Mutating a minibinder against an alkylhydroperoxidase

Our target is an alkylhydroperoxidase from an unclassified Gemmatimonadota bacterium: MRYDAFRKRLVEAVLHAPGETPEALRRAVLDHGSTPPALASYVDTVKRHAYKVTDADIVSLQQAGQSDDTLFEITVAAAVGAALHRLDRGMAALRGEEPD

The starting minibinder is: NSLEWRYAVYKVLLDEFNEIEANPGEGPDENKAMIKALAEIVSVIAKYKKRFLKKPPKTPEEKEVHDILDELEKKAKILLAKA

A model of the two together, with the target as the first chain:
């Protein structure tokens, strides 16, 4: 199915393309795994309500020592993870399958 | 580097938009769901690029990645309007 191929390619790019963010952290963000406490609230907000992230939230992360490139990579990985989670459920529904 | 990461991710998204455009009759309900998800990802990329990546592109490689994102935003808008 074309979705399965797309999903695989997107996940591989997020996890394995050369970037600033350690691959273990990318995987945790993408897969809803354990993230460092300083990032956990931010990642959750991006995944659920990206429009609610404030400038103060971002300044706090920058002041804690995260580079802008790393924060951008984490933000995109969170958005991808959230979007793929919702799309997985949507595809299961189109096939008439229970998503459990 | 982070530019390479952005290129790889944006290219996968763009290639999928292009496949959907080339194959509109193949799984139209799946295409609609994929367009929505792709557009949501692109919206986050565009918003947070403005916040985190404020420098204009200078090298040919930076301009290419910038242009891919512009293309993603255009395709998301067009395809959502048709969905």
């Amino acid at each position: 199915m074309r979705y399965d191929a797309f999903r695989k390619r997107l996940v591989e790019a997020v996890l394995h393309a050369p970037g600033e963010t350690p691959e273990a952290l990318r995987r945790a963000v993408l897969d809803h795994g354990s993230t460092p406490p300083a990032l956990a609230s931010y990642v959750d907000t991006v995944k659920r309500h990206a429009y609610k992230v404030t400038d103060a939230d971002i300044v706090s992360l920058q002041q804690a020592g995260q580079s802008d490139d790393t924060l951008f990579e984490i933000t995109v990985a969170a958005a991808v993870g959230a979007a793929l989670h919702r799309l997985d459920r949507g595809m299961a529904a189109l096939r008439g399958e229970e998503p459990d | 580097n982070s530019l390479e990461w952005r290129y790889a991710v944006y290219k996968v998204l763009l290639d999928e938009f292009n496949e959907i455009e080339a194959n509109p009759g193949e799984g139209p309900d799946e295409n609609k769901a994929m367009i929505k998800a792709l557009a949501e990802i692109v919206s986050v990329i565009a918003k947070y690029k403005k916040r985190f990546l404020k420098k204009p592109p200078k090298t040919p490689e930076e301009k290419e990645v910038h242009d891919i994102l512009d293309e993603l935003e255009k395709k998301a808008k067009i395809l959502l309007a048709k969905a």

All the structures and effects we discuss are computed rather than measured, and real binding may differ.

We begin with Asn23Thr, a variant that shows unchanged predicted binding. The binder's Asn23 sits in a loop and only grazes the target's Arg2, and threonine makes no lasting contact. A salt bridge appears between binder Glu19 and target Arg9, but the starting design remains the running best.

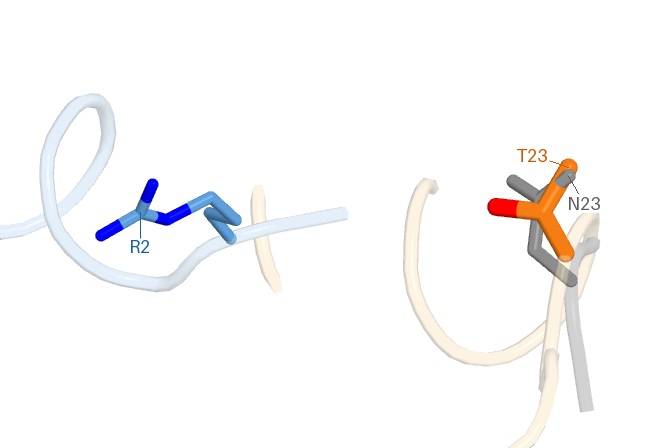
Asn23Thr near target Arg2, with the old side chain in gray, the new one in orange and target residues in blue. Dashes in these pictures mark polar contacts in a single prediction; the description keeps to bonds found in a majority of the models.

Our calculations indicate that Lys49Gly + Arg51Tyr is neutral toward complex formation. Both lie in the binder's second helix, where position 49 hardly reaches the target's Phe72 either way. Tyrosine at 51 trades a salt bridge with the target's Asp55 for a hydrogen bond and still rests on Ile58, which may be a fair exchange. We keep neither.

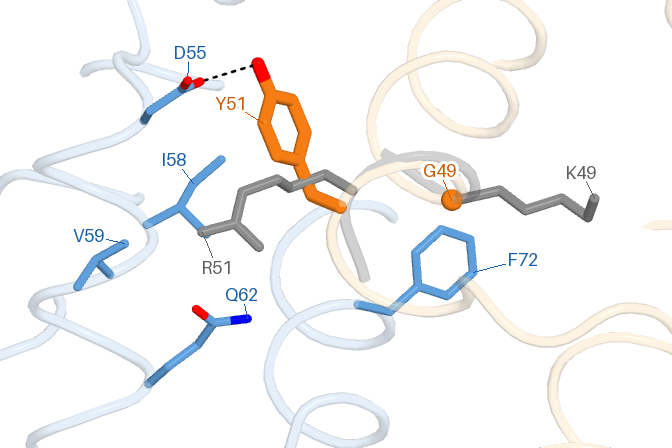
Lys49Gly + Arg51Tyr with target Asp55, Ile58, Val59, Gln62 and Phe72.

When Glu16Tyr + Asp29Gln is compared with the running best, its predicted binding is judged equivalent. In the first helix, Tyr16 gives up a salt bridge to the target's Arg9, but stays against Phe6 and reaches Arg2, perhaps compensating. Gln29 leans on the target's Leu94 as aspartate does. The pair is set aside.

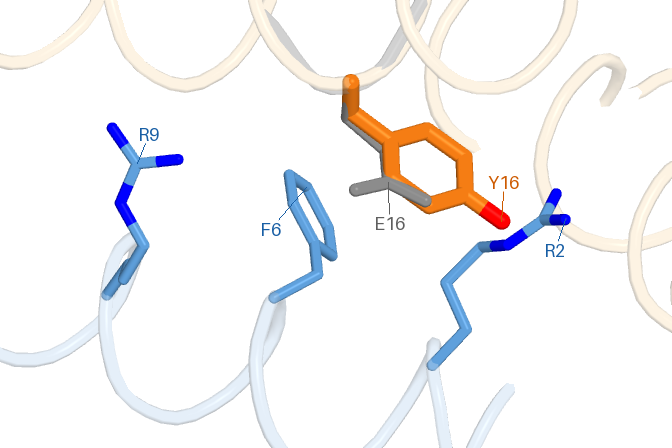
Glu16Tyr with target Arg2, Phe6 and Arg9.

Here is the prediction for Ser2Val + Glu4Asp: binding is flat. At the start of the first helix, valine cannot make serine's hydrogen bond to the target's Glu73, and lies against Glu20 and Asp69. The shorter Asp4 still meets the target's Pro18, and binder Arg6 gains a salt bridge to target Asp69. Neither mutation goes forward.

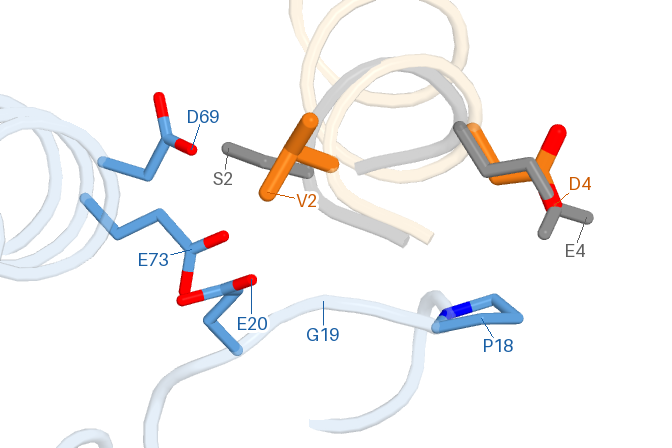
Ser2Val + Glu4Asp with target Pro18, Gly19, Glu20, Asp69 and Glu73.

Glu30Asp + Arg51Lys is expected to be neutral for binding. Asp30, in the second helix, keeps the target's Met91 but no longer reaches Met1 or Leu94. Lysine preserves the positive charge at 51, along with the salt bridge to the target's Asp55 and the contact with Ile58. The running best stands.

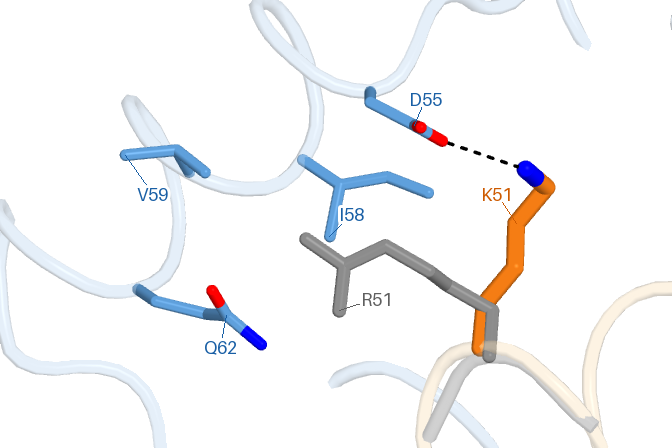
Arg51Lys with target Asp55, Ile58, Val59 and Gln62.

The Val12Leu + Tyr48Met variant shows no change in modelled binding. Leu12, in the first helix, retains the target's Arg9 but loses Phe6 and Leu10. In the second helix, methionine covers the target's Val53, Phe72 and Thr75 as tyrosine does, without the hydrogen bond to the Ala50 backbone. That bond may be dispensable, though paired mutations can mask each other. We keep neither.

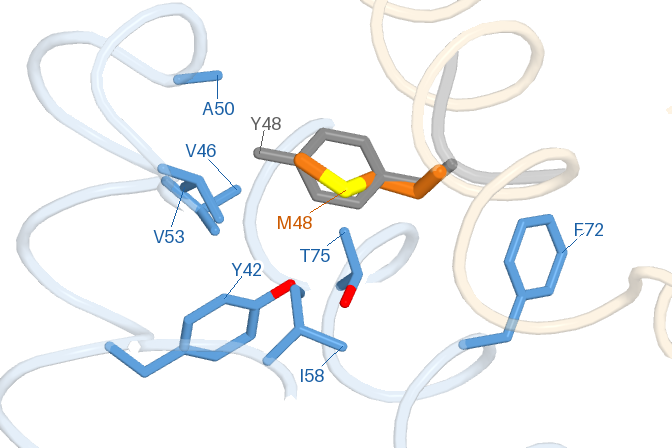
Tyr48Met with target Tyr42, Val46, Ala50, Val53, Ile58, Phe72 and Thr75.

By our calculations, Trp5Tyr + Asn23Gln neither favors nor disfavors the complex. Trp5, in the first helix, nestles among the target's Val14, Ala17, Gly19, Glu73 and Val76, and hydrogen bonds to the Val14 backbone. Tyrosine loses that bond and Gly19, but adds the target's Arg26 and Phe72, so a smaller aromatic ring seems to serve. Gln23 has no stable partner, and the running best is unchanged.

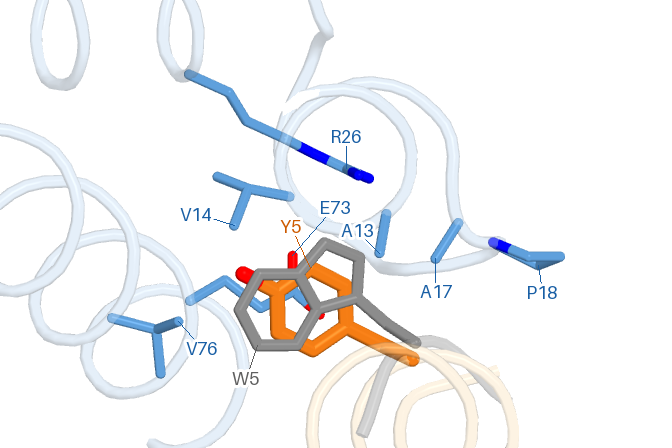
Trp5Tyr with target Ala13, Val14, Ala17, Pro18, Arg26, Glu73 and Val76.

Set against the running best, Glu40Asp is judged equivalent in computed binding. This acid in the second helix forms a salt bridge with the target's Arg86 at either length, which probably explains the tie. We stay with glutamate.

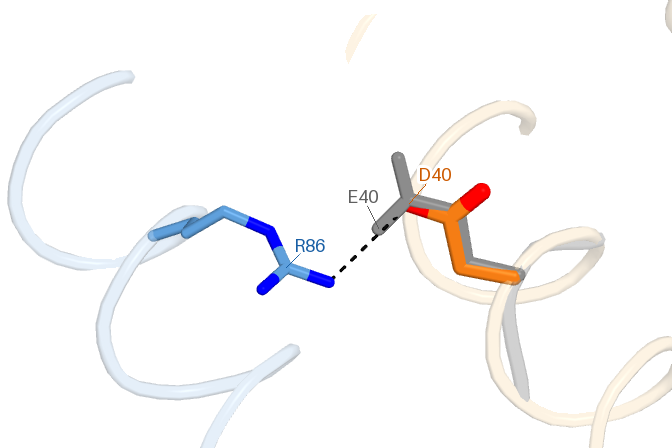
Glu40Asp with target Arg86.

For Leu53Gln, the call is that predicted binding is flat. Leu53, in the loop after the second helix, rests on the target's Phe72, whereas the polar glutamine merely brushes Phe72 and Asp69. This contact apparently contributes little, and leucine stays.

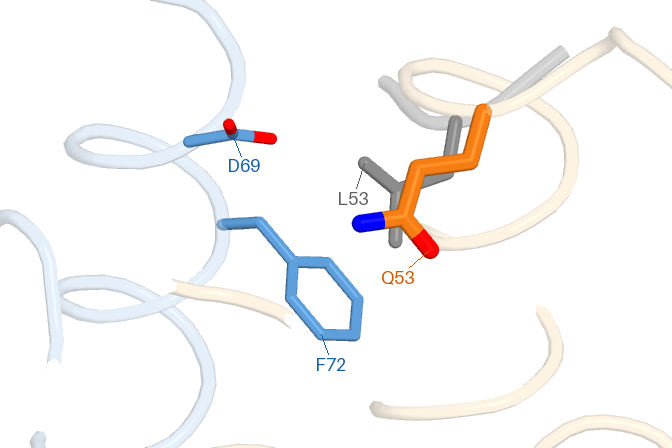
Leu53Gln with target Asp69 and Phe72.

Glu26Gln + Val44Thr is predicted to be neutral for binding. Without its charge, loop residue 26 has a backbone hydrogen bond to the target's Arg2 in place of a salt bridge. Threonine, close to valine in shape, keeps the second helix against the target's Ala79. Neither is adopted.

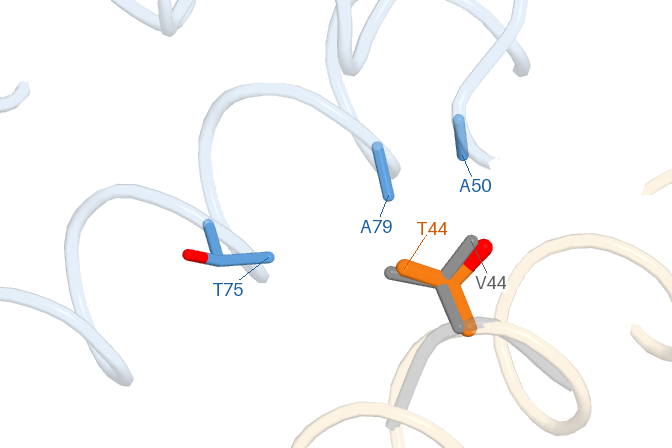
Val44Thr with target Ala50, Thr75 and Ala79.

The Tyr48Phe variant shows improved predicted binding. Removing the hydroxyl removes the hydrogen bond to the target's Ala50 backbone, and binder Lys47 loses its bond there too. The ring now lies against Ala50 as well as Val53, Phe72 and Thr75. We can infer that this largely nonpolar patch prefers a plain ring. Methionine also lacks the hydroxyl, yet gives no gain alongside Val12Leu, so shape may matter too. Tyr48Phe becomes the running best.

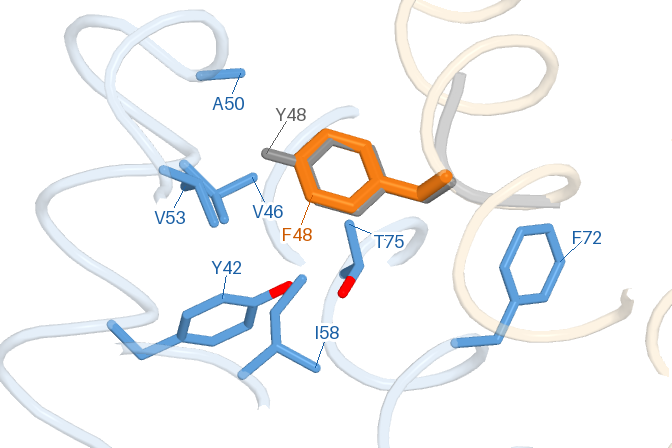
Tyr48Phe with target Tyr42, Val46, Ala50, Val53, Ile58, Phe72 and Thr75.

Our calculations indicate that Glu4Asp + Ile20Arg disfavors complex formation. Asp4 is left only skimming the target's Pro18. Further along the first helix, Ile20 scarcely meets the target's Arg2, but arginine brings a like charge close to it. Binder Asn31 loses its hydrogen bond to that arginine, and binder Leu13 comes away from target Phe6. Since Glu4Asp is tolerated beside Ser2Val, repulsion is the likelier cause, though Arg20 is not tested alone. We drop both.

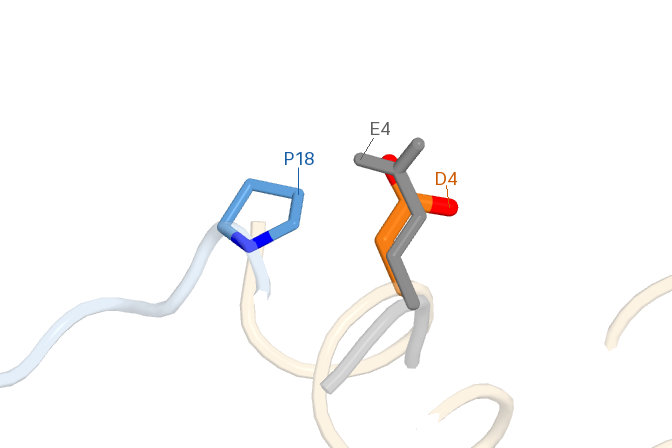
Glu4Asp with target Pro18.

Next, Asn1Ser + Phe52Leu is compared with the running best, and its predicted binding is judged better. The binder's first residue stays at the fringe of the target's Pro18 and Gly19. At the end of the second helix, leucine keeps the target's Ile58, Leu71 and Phe72 while leaving Asp68. A smaller hydrophobic side chain may fit more comfortably here, but the contacts do not clearly explain the gain, and we cannot separate the mutations. Both join Phe48 in the running best.

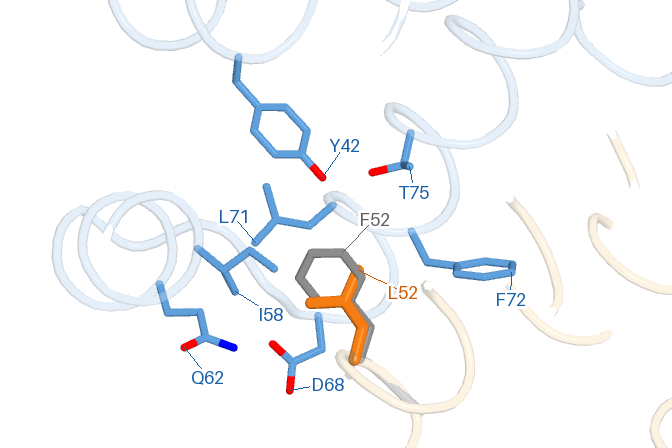
Phe52Leu with target Tyr42, Ile58, Gln62, Asp68, Leu71, Phe72 and Thr75.

Here is the prediction for Glu4Ala + Met34Leu: binding is flat. Alanine still touches the target's Pro18, suggesting that this contact needs no charge. In the second helix, leucine takes over methionine's hydrophobic contacts with the target's Tyr3, Phe6 and Met91. The running best stays as it is.

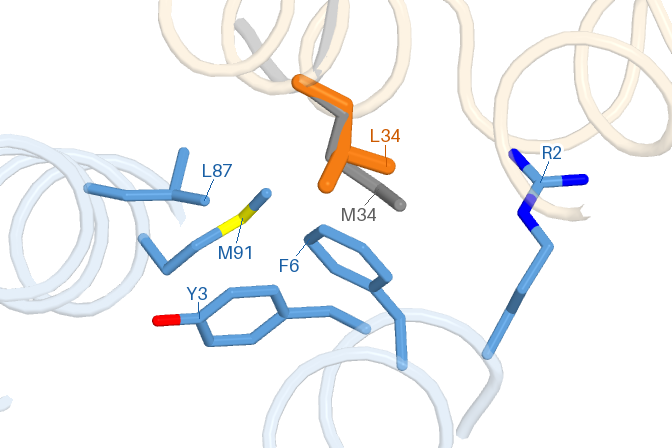
Met34Leu with target Arg2, Tyr3, Phe6, Leu87 and Met91.

Ala37Arg + Glu40Leu is predicted to be strongly unfavorable for binding. The small Ala37 sits against the target's Leu87 in the middle of the binder's second helix. With the mutations, the binder shifts, and Arg37 lies against the target's Tyr3 and Phe6, close to the like charge of Arg2. Leu40 cannot form the salt bridge to the target's Arg86, and settles among Tyr3, Phe6, Leu10, Ala83, Leu84 and Leu87. Binder Glu16 and Glu26 lose their salt bridges to target Arg2, although binder Glu30 gains one. Bulk, repulsion and the missing acid could all contribute, and the new hydrophobic contacts do not rescue the design. We discard it.

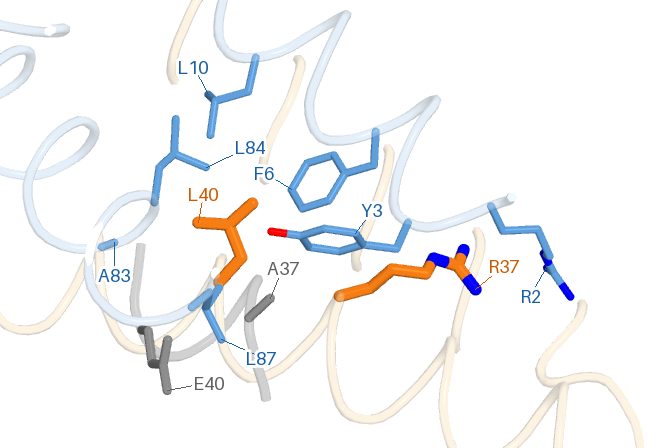
Ala37Arg + Glu40Leu with target Arg2, Tyr3, Phe6, Leu10, Ala83, Leu84 and Leu87, the old binder overlaid on the new pose.

The Tyr10Phe + Asp29Glu variant shows unchanged predicted binding. Residue 10, in the first helix, meets the target's Phe72 with or without its hydroxyl, and residue 29 stays on the target's Leu94. Binder Glu16 loosens from a salt bridge to simple contact with target Arg2, at no evident cost. Neither mutation is kept.

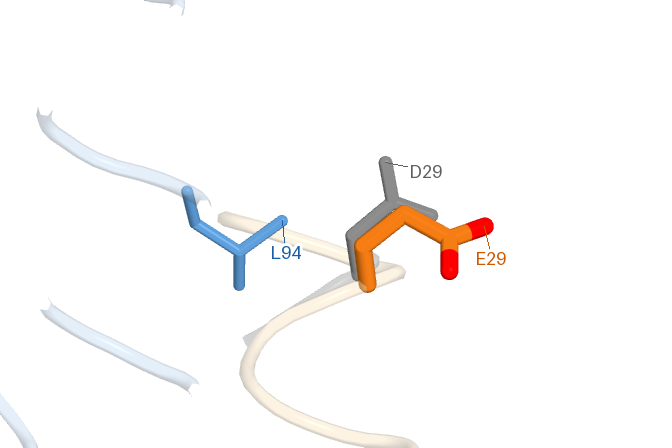
Asp29Glu with target Leu94.

The best design overall therefore carries Asn1Ser + Tyr48Phe + Phe52Leu, and is predicted to bind better than the start, with a confidently modelled interface: SSLEWRYAVYKVLLDEFNEIEANPGEGPDENKAMIKALAEIVSVIAKFKKRLLKKPPKTPEEKEVHDILDELEKKAKILLAKA

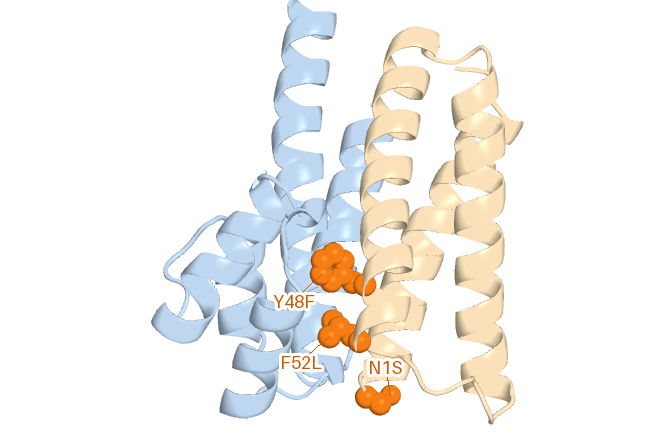
The final complex, with the target in pale blue, the binder in pale orange and side chains that differ from the start as orange spheres.

So what does this target want? The predictions favor hydrophobic side chains around its Phe72: a plain aromatic ring at binder position 48, and leucine at 52, which we see only together with Ser1. Binder position 5 accepts tryptophan or tyrosine against the target's Val14 and Val76, and position 34 accepts methionine or leucine against Tyr3, Phe6 and Met91. The binder's Val9, Leu13, Leu38, Ile41 and Ile45 supply further nonpolar contacts, though their importance is untested.

Around these, the predictions favor keeping a small residue at binder position 37 and an acid of either length at 40, facing the target's Arg86. Position 51 tolerates arginine, lysine or tyrosine opposite the target's Asp55, while the substitutions at 23, 29 and 53 make little difference. The clearest thing to avoid is added positive charge near the target's Arg2. Both designs with weaker predicted binding put an arginine there, each with a second mutation, whereas the final binder meets it with Glu16, Glu26 and Asn31.